# Substitutions in a nanobody against the L,D-transpeptidase YkuD

Target, YkuD from Bacillales: MKWILSLLLMLPLWPLQVQAQPQSVKPGDPFIIINKANNKLAFIDDNEVKEILPVGTGKSQELTPEGIFTVKVKAVNPYYRKKNIPGGDPRNPLGSRWIGFDARNTDGRIYGIHGTNQPSSIGKYISNGCVRMHKSDVERLYEKVPIGTKVLITISNEDFKTLAKKNGAIK

Starting nanobody: QVQLQESGGGLVQAGGSLRLSCAASGSSITDYYNGWYRQAPGKQREFVAISDGDLNYYAGSVKGRFTISRDNAKNTVYLQMNSLEPEDTAVYYCNVFNGDENYWGQGTQVTVSA

Predicted structure:
């Protein structure tokens, strides 16, 4: 009720901003699908599945959030804030790239797709909520994924082409 | 290494309030993101709130009613739950996590009667 009176505050232009909408992905748009059932990531672009890459995800199903999210932040050699580890340091568990998304209404700095300093964890369920990739894979993906790209994280028995069609990325 | 113990759950009528506490030991809560999750009978555990120490984030179903906070001196995380609804009935779990570490409490039951 009081939200109308807040309009004068230059409210976040909610009707004018792109909100998380299930059908905002169009055929040919870049799109990321992460299937936690098999720990694979598909990069969708140009109306086709371009790459399928191994990932590490959260140890339990609720650790890596499921849903459709938007890439909000990207960083080269990300700083690991909670332990004060500089970007580029071998101890940094984020590796060389960060592709952050807005899971749980966050701003892209808590949840993301990133590298790793533990490549043996790829393909396994790990104990954090992020998505880990091999260094070369995340560096290549980083160059292809603009801010605003949609990310589906799901558990499914369906193949990536079917998932992409259901979500509007492939016609 | 981090041990978490929730408290403050109980039975409350719809429209009521409860404050949950999560006492941490073994490490400082400031080294982690701090969170609350809940699990209703027969459902999967779902996100409620998360804090990075500066900014707080909420599930849409609780935003405006629930507030996460912490007291660093007591090494304790709180969840203030106002305007409770029967749909808020669940076991509530405290969580702390960062890159390689993830710790959960044992849970505290919240029951909201009509």
């Amino acid at each position: 009720m009081k939200w109308i009176l807040s309009l004068l505050l230059m409210l976040p232009l909610w009707p004018l901003q792109v909100q998380a909408q299930p059908q905002s992905v169009k055929p040919g748009d870049p799109f990321i699908i992460i299937n936690k059932a098999n720990n694979k990531l598909a990069f969708i672009d140009d109306n086709e599945v371009k790459e399928i890459l191994p990932v590490g995800t959260g140890k339990s199903q609720e650790l890596t959030p499921e849903g459709i999210f938007t890439v909000k932040v990207k960083a080269v050699n990300p700083y690991y804030r909670k332990k004060n580890i500089p970007g580029g340091d071998p101890r940094n568990p984020l590796g060389s790239r960060w592709i952050g998304f807005d899971a749980r209404n966050t701003d892209g700095r808590i949840y993301g797709i990133h590298g790793t300093n533990q490549p043996s964890s790829i393909g396994k369920y790990i104990s954090n909520g992020c998505v880990r990739m091999h260094k070369s894979d995340v560096e290549r993906l980083y160059e292809k994924v603009p801010i605003g790209t949609k990310v589906l994280i799901t558990i499914s028995n369906e193949d990536f082409k079917t998932l992409a069609k259901k979500n509007g990325a492939i016609k | 290494q981090v041990q978490l113990q929730e408290s403050g759950g109980g039975l409350v009528q719809a429209g009521g309030s409860l404050r949950l506490s999560c006492a941490a030991s073994g490490s400082s809560i400031t080294d982690y993101y701090n969170g609350w999750y809940r699990q209703a009978p027969g459902k999967q555990r779902e996100f409620v709130a998360i804090s990075d120490g500066d900014l707080n984030y909420y599930a849409g179903s609780v935003k405006g009613r629930f507030t996460i906070s912490r007291d660093n001196a007591k090494n304790t995380v709180y969840l203030q739950m106002n305007s409770l609804e029967p749909e808020d009935t669940a076991v509530y779990y405290c969580n702390v996590f960062n890159g390689d570490e993830n710790y959960w409490g044992q849970g505290t039951q919240v029951t909201v009667s009509a």

The site lay mostly in target loops, with basic R81, K82 and K83, a stretch from R104 to Y111, and a patch including Y80, N128 and the strand residue R132. The binder met it with all three CDRs and part of its framework. Residues are numbered sequentially along each chain, not by an antibody scheme. All structures and outcomes here were computed, not measured.

## Round 1: Y33Q and D52E

Following Y33Q and D52E, the binder was predicted to bind far more weakly. Y33 in CDR1 had hydrogen-bonded to target R81 and rested against target K82 and I110, while D52 in CDR2 had formed a salt bridge with that arginine. The variant could not be placed reliably, and the two effects were inseparable.

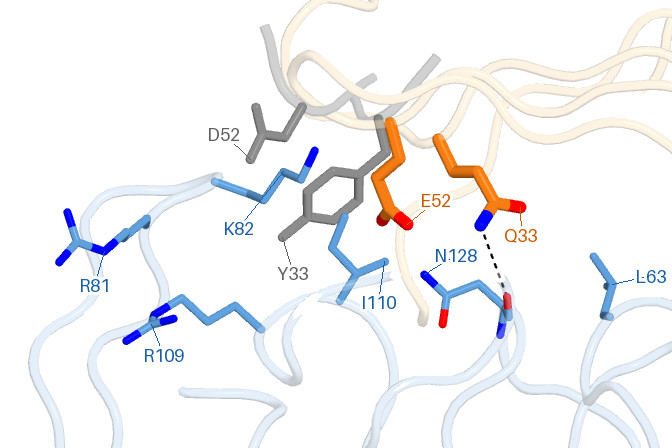
Y33Q and D52E near target R81, K82 and I110, with old side chains gray, new ones orange and target residues blue. Throughout, dashed lines are the polar contacts of just the one model drawn; the text counts only contacts that most of the models share.

## Round 2: Y33I and G99K

Introducing Y33I and G99K gave a large decline in predicted binding. Besides removing the tyrosine, it put lysine in CDR3 where glycine had made backbone hydrogen bonds with target Y80 and N128. No dependable complex emerged to show which mattered.

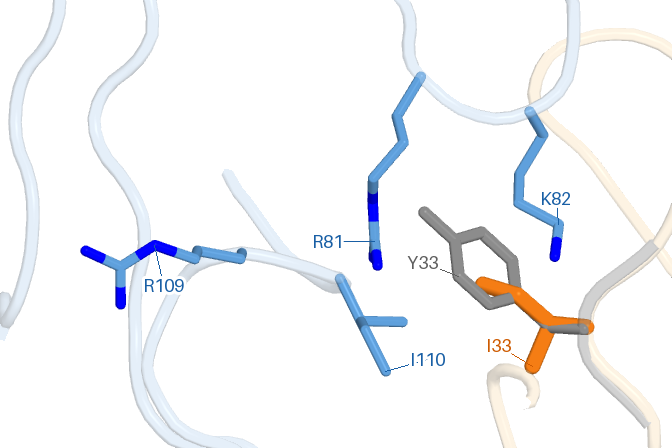
Y33I overlaid on the earlier pose, near target R81, K82 and I110.

## Round 3: D52I

For D52I alone, the predicted outcome was a large loss of affinity. Isoleucine cannot replace the salt bridge to target R81, a plausible cause, although the variant's placement was uncertain.

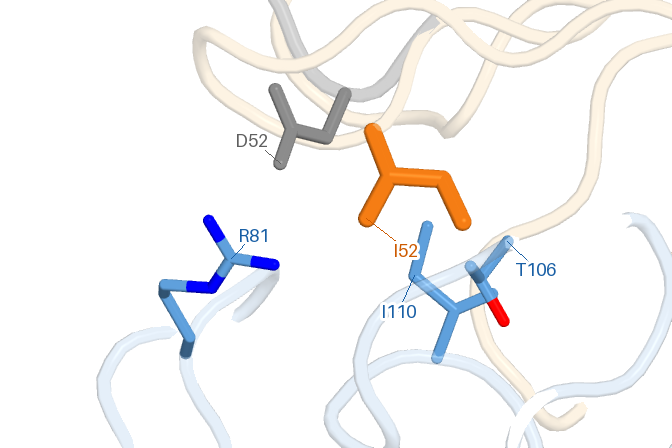
D52I overlaid on the earlier pose, near target R81, T106 and I110.

## Round 4: Y57M

Given Y57M in CDR2, modelled binding dropped sharply. Tyrosine had lain against target N105, T106 and I110. Flexible methionine may have fitted that surface poorly, but no reliable structure showed this.

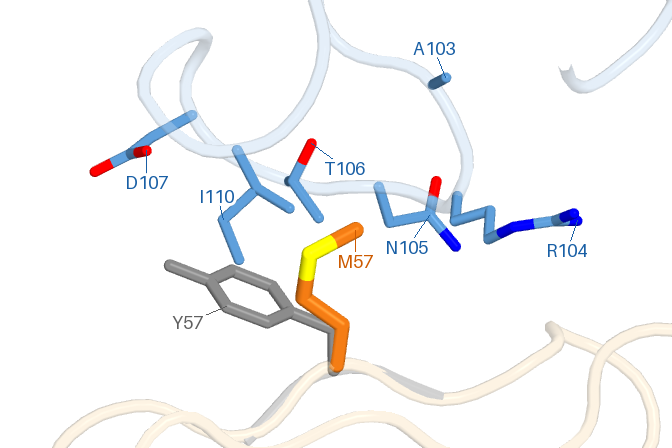
Y57M overlaid on the earlier pose, near target N105, T106 and I110.

## Round 5: I50P and N98D

With I50P and N98D, the binder was expected to bind far less readily. I50 in CDR2 had made nonpolar contact with target I110 and Y111, whereas N98 in CDR3 only grazed the target. Proline may have distorted the backbone, but it was not tested alone and the binding mode was unresolved.

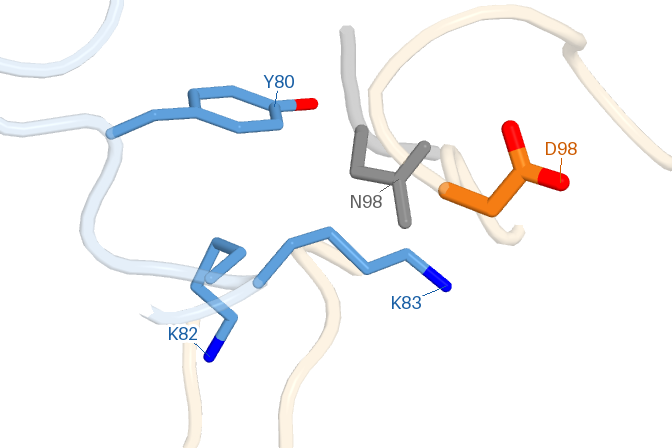
N98D overlaid on the earlier pose, near target Y80, K82 and K83.

## Round 6: N98W

The N98W variant was predicted to perform worse than the running best. Asparagine had brushed target Y80, K82, K83 and N128. Tryptophan yielded no trustworthy geometry, leaving crowding as only a possible explanation.

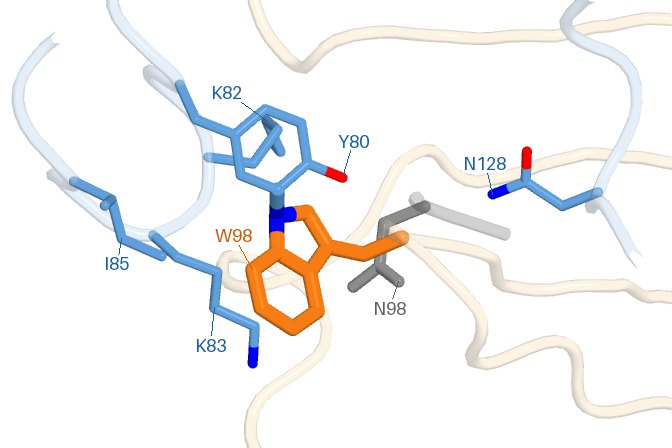
N98W near target Y80, K82, K83 and N128.

## Round 7: E101L

Following E101L in CDR3, predicted binding was weaker. Glutamate had paired with target K83, and leucine offers that lysine no polar partner, although its own contacts could not be assigned. The starting design remained the running best.

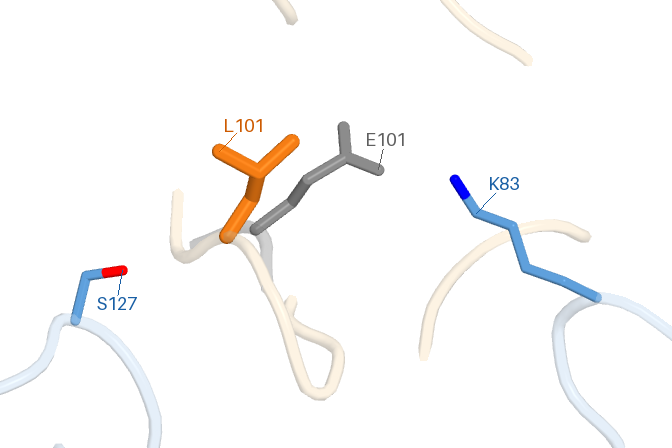
E101L near target K83 and S127.

## Round 8: G53D

Introducing G53D in CDR2 gave a large improvement in predicted binding and was carried forward. Glycine had lacked a persistent contact, whereas aspartate formed a salt bridge with target K82. Binder D52 also paired with that lysine, and binder Y33 reached the backbone of target R109. Better charge pairing apparently outweighed lost backbone hydrogen bonds with target K82.

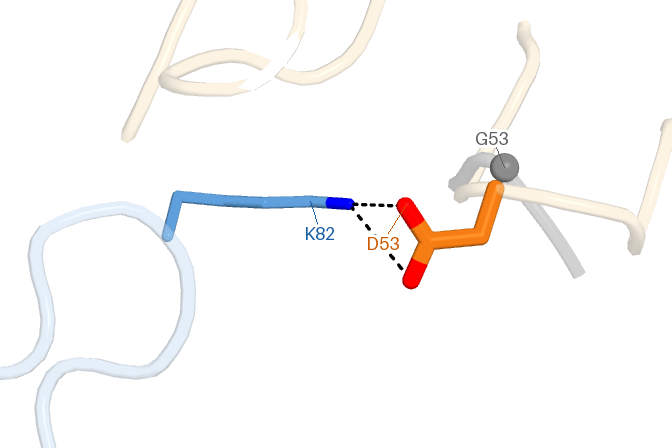
G53D near target K82.

## Round 9: E101D

For E101D, the predicted outcome was a loss of affinity. Aspartate kept the salt bridge to target K83 and added a backbone hydrogen bond with target N128. Despite other new bonds, binder Y33, F97 and N102 lost contacts, suggesting that the shorter side chain shifted the fit.

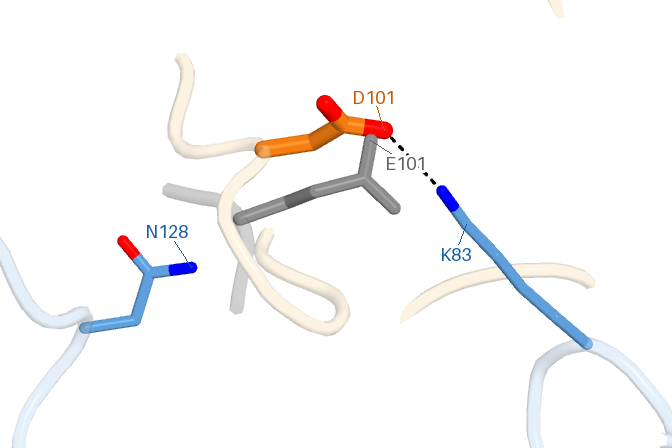
E101D near target K83 and N128.

## Round 10: D52I and D100Q

Given D52I and D100Q, computed binding fell steeply, with no well-defined complex. Binder D52 had paired with target R81 and K82, and D100 in CDR3 with target R132. Both charges were removed, but D52I had already been damaging alone, so the cost of D100Q remained unknown.

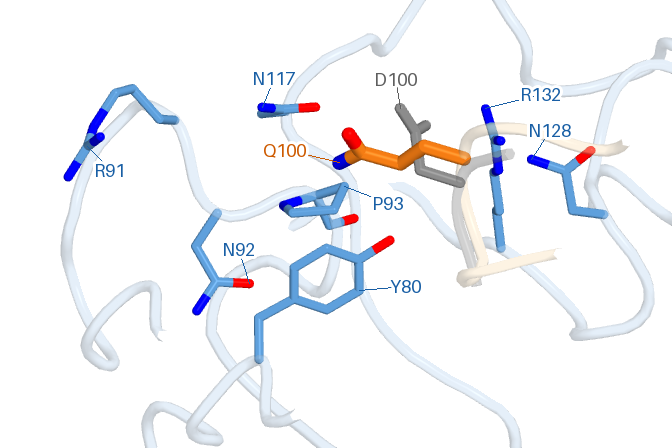
D100Q overlaid on the earlier pose, near target Y80, N128 and R132.

## Round 11: Y57F and G99D

With Y57F and G99D, the binder was expected to bind more readily, and both were kept. Binder F57 preserved the tyrosine's packing and also reached target D107. Where glycine had by then made only glancing contact, binder D99 settled against target Y80, P93 and L94, hydrogen-bonded to target H114 and replaced binder D100 as the partner of target R132. Neither substitution could be credited alone.

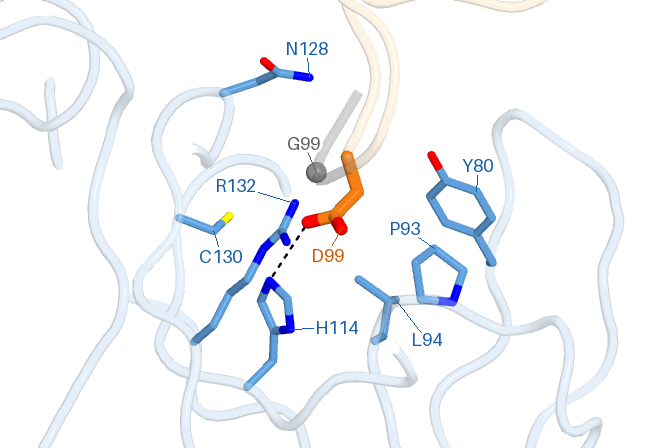
G99D near target Y80, P93, L94, H114 and R132.

## Round 12: Y33N

The Y33N variant was predicted to perform far worse than the running best. Asparagine hydrogen-bonded to target K82 but lost the ring's packing against target K82 and I110 and its bonds to target R81 and R109. A small amide probably could not span this surface.

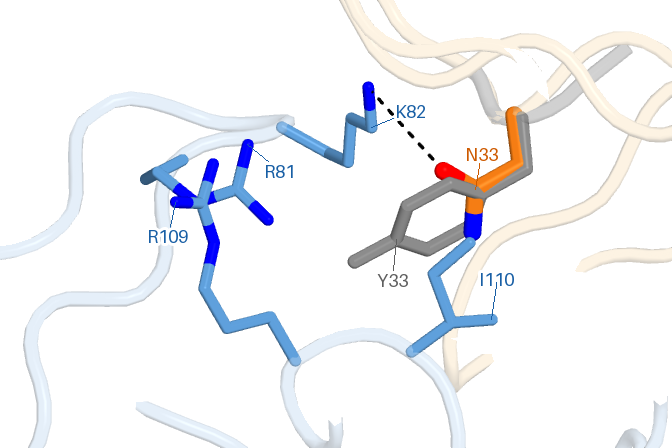
Y33N near target R81, K82, R109 and I110.

## Round 13: D99I

Following D99I, the binder was predicted to bind more strongly and became the running best. Isoleucine gave up the polar contacts with target H114 and R132 but still lay against target Y80, P93 and L94. Covering this patch without the cost of burying a charge may explain the gain.

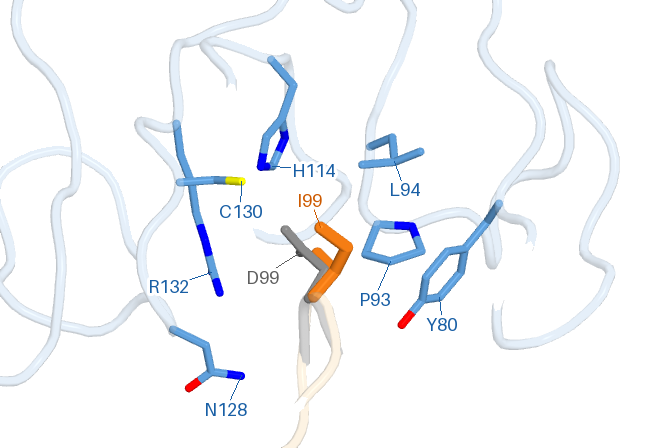
D99I near target Y80, P93, L94, H114 and R132.

## Round 14: D100K

Introducing D100K gave a large decline in predicted binding. The aspartate had by then been bonding to target Y80 and K83. Reversing its charge probably repelled that lysine, although the resulting arrangement was uncertain.

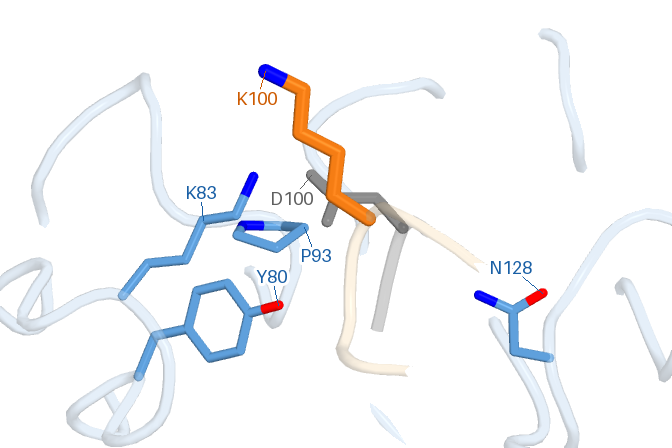
D100K overlaid on the earlier pose, near target Y80 and K83.

## Round 15: E101Q

For E101Q, predicted affinity was essentially unchanged, and glutamate was retained. Glutamine replaced the salt bridge to target K83 with a hydrogen bond and kept the backbone bond with target N128. Alongside the leucine and aspartate results, this suggested that length and polarity mattered more than charge.

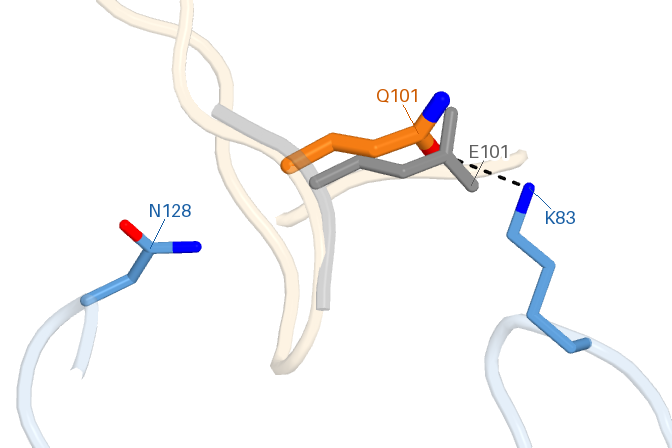
E101Q near target K83 and N128.

## Round 16: F57T

Given F57T, modelled binding rose, and the substitution was kept. Threonine lost the ring's contacts with target T106 and I110, stayed against target N105 and hydrogen-bonded to the backbone of target R104. Binder L55 now covered target T106, and binder D53 switched from target K82 to R81. A ring was thus dispensable, perhaps because threonine offered a well-placed hydroxyl that methionine lacked.

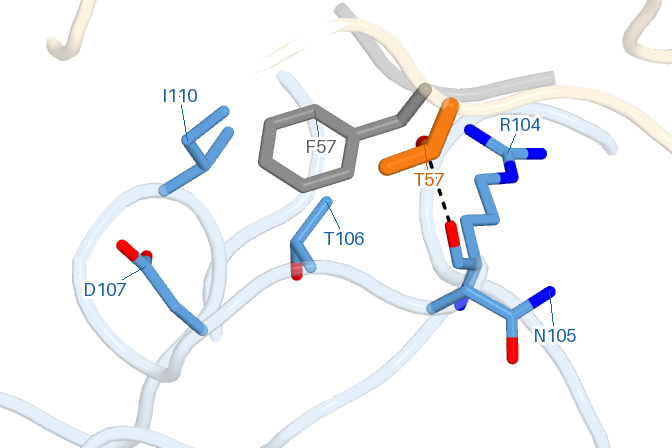
F57T near target R104, N105, T106 and I110.

## Round 17: T57P

With T57P, the binder was expected to bind less readily. Proline touched target N105 and T106 but cannot donate a hydrogen bond, and the link to the target R104 backbone disappeared. Binder I50 also lost contact with target I110, and either loss could have contributed.

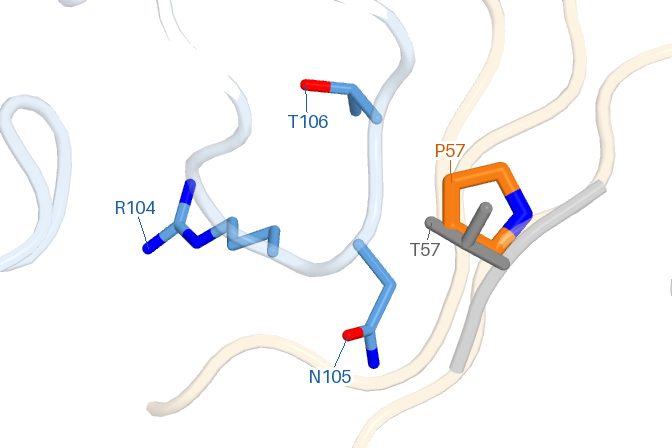
T57P near target R104, N105 and T106.

## Round 18: D53W

The D53W variant was predicted to perform far worse than the running best. Tryptophan only skimmed target K82, and binder positions 52 and 53 both lost their salt bridges to target R81. Bulk apparently could not replace charge here.

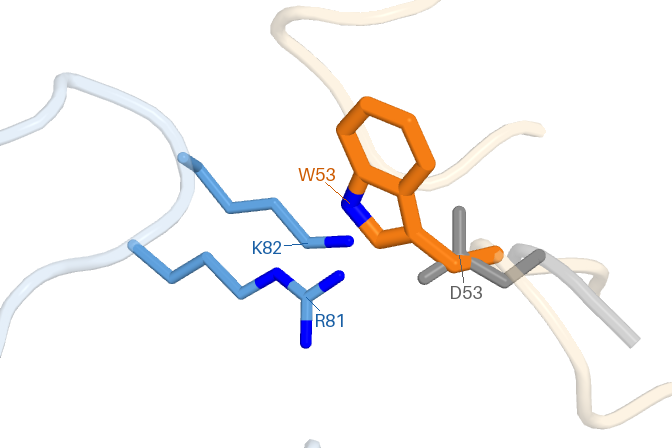
D53W near target R81 and K82.

## Final design: G53D, Y57T and G99I

The best design came from round 16. It was predicted to bind far better than the start, with a confidently modelled interface.

Final nanobody: QVQLQESGGGLVQAGGSLRLSCAASGSSITDYYNGWYRQAPGKQREFVAISDDDLNTYAGSVKGRFTISRDNAKNTVYLQMNSLEPEDTAVYYCNVFNIDENYWGQGTQVTVSA

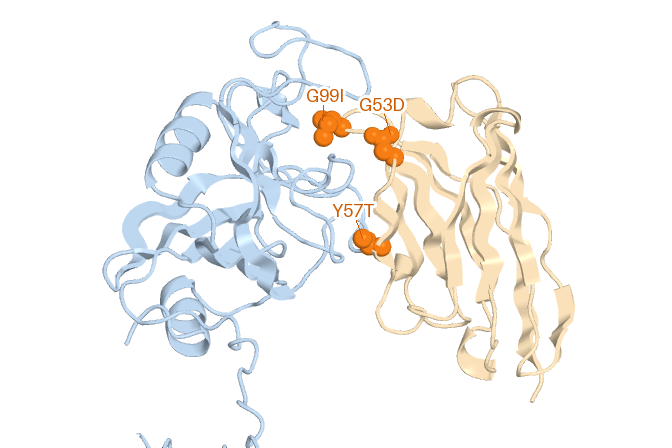
The final complex, with the target pale blue, the binder pale orange and side chains changed from the start as orange spheres.

## What the target favored

The predictions favored acidic binder residues facing the target's basic loop: D52 and D53 toward target R81 and K82, and D100 toward target K83. Binder position 101 accepted a long polar side chain, either glutamate or glutamine.

They also favored binder Y33 across target K82 and I110, nonpolar I99 against target Y80, P93 and L94, and small, hydrogen-bonding T57 beside the target R104 backbone. Binder I50 covered target I110 and Y111, although its contribution was never isolated.

On the binder, the predictions argued against hydrophobic replacements at 52, 53 or 101, a positive charge at 100, shorter side chains at 33 or 101, tryptophan at 98, and methionine or proline at 57.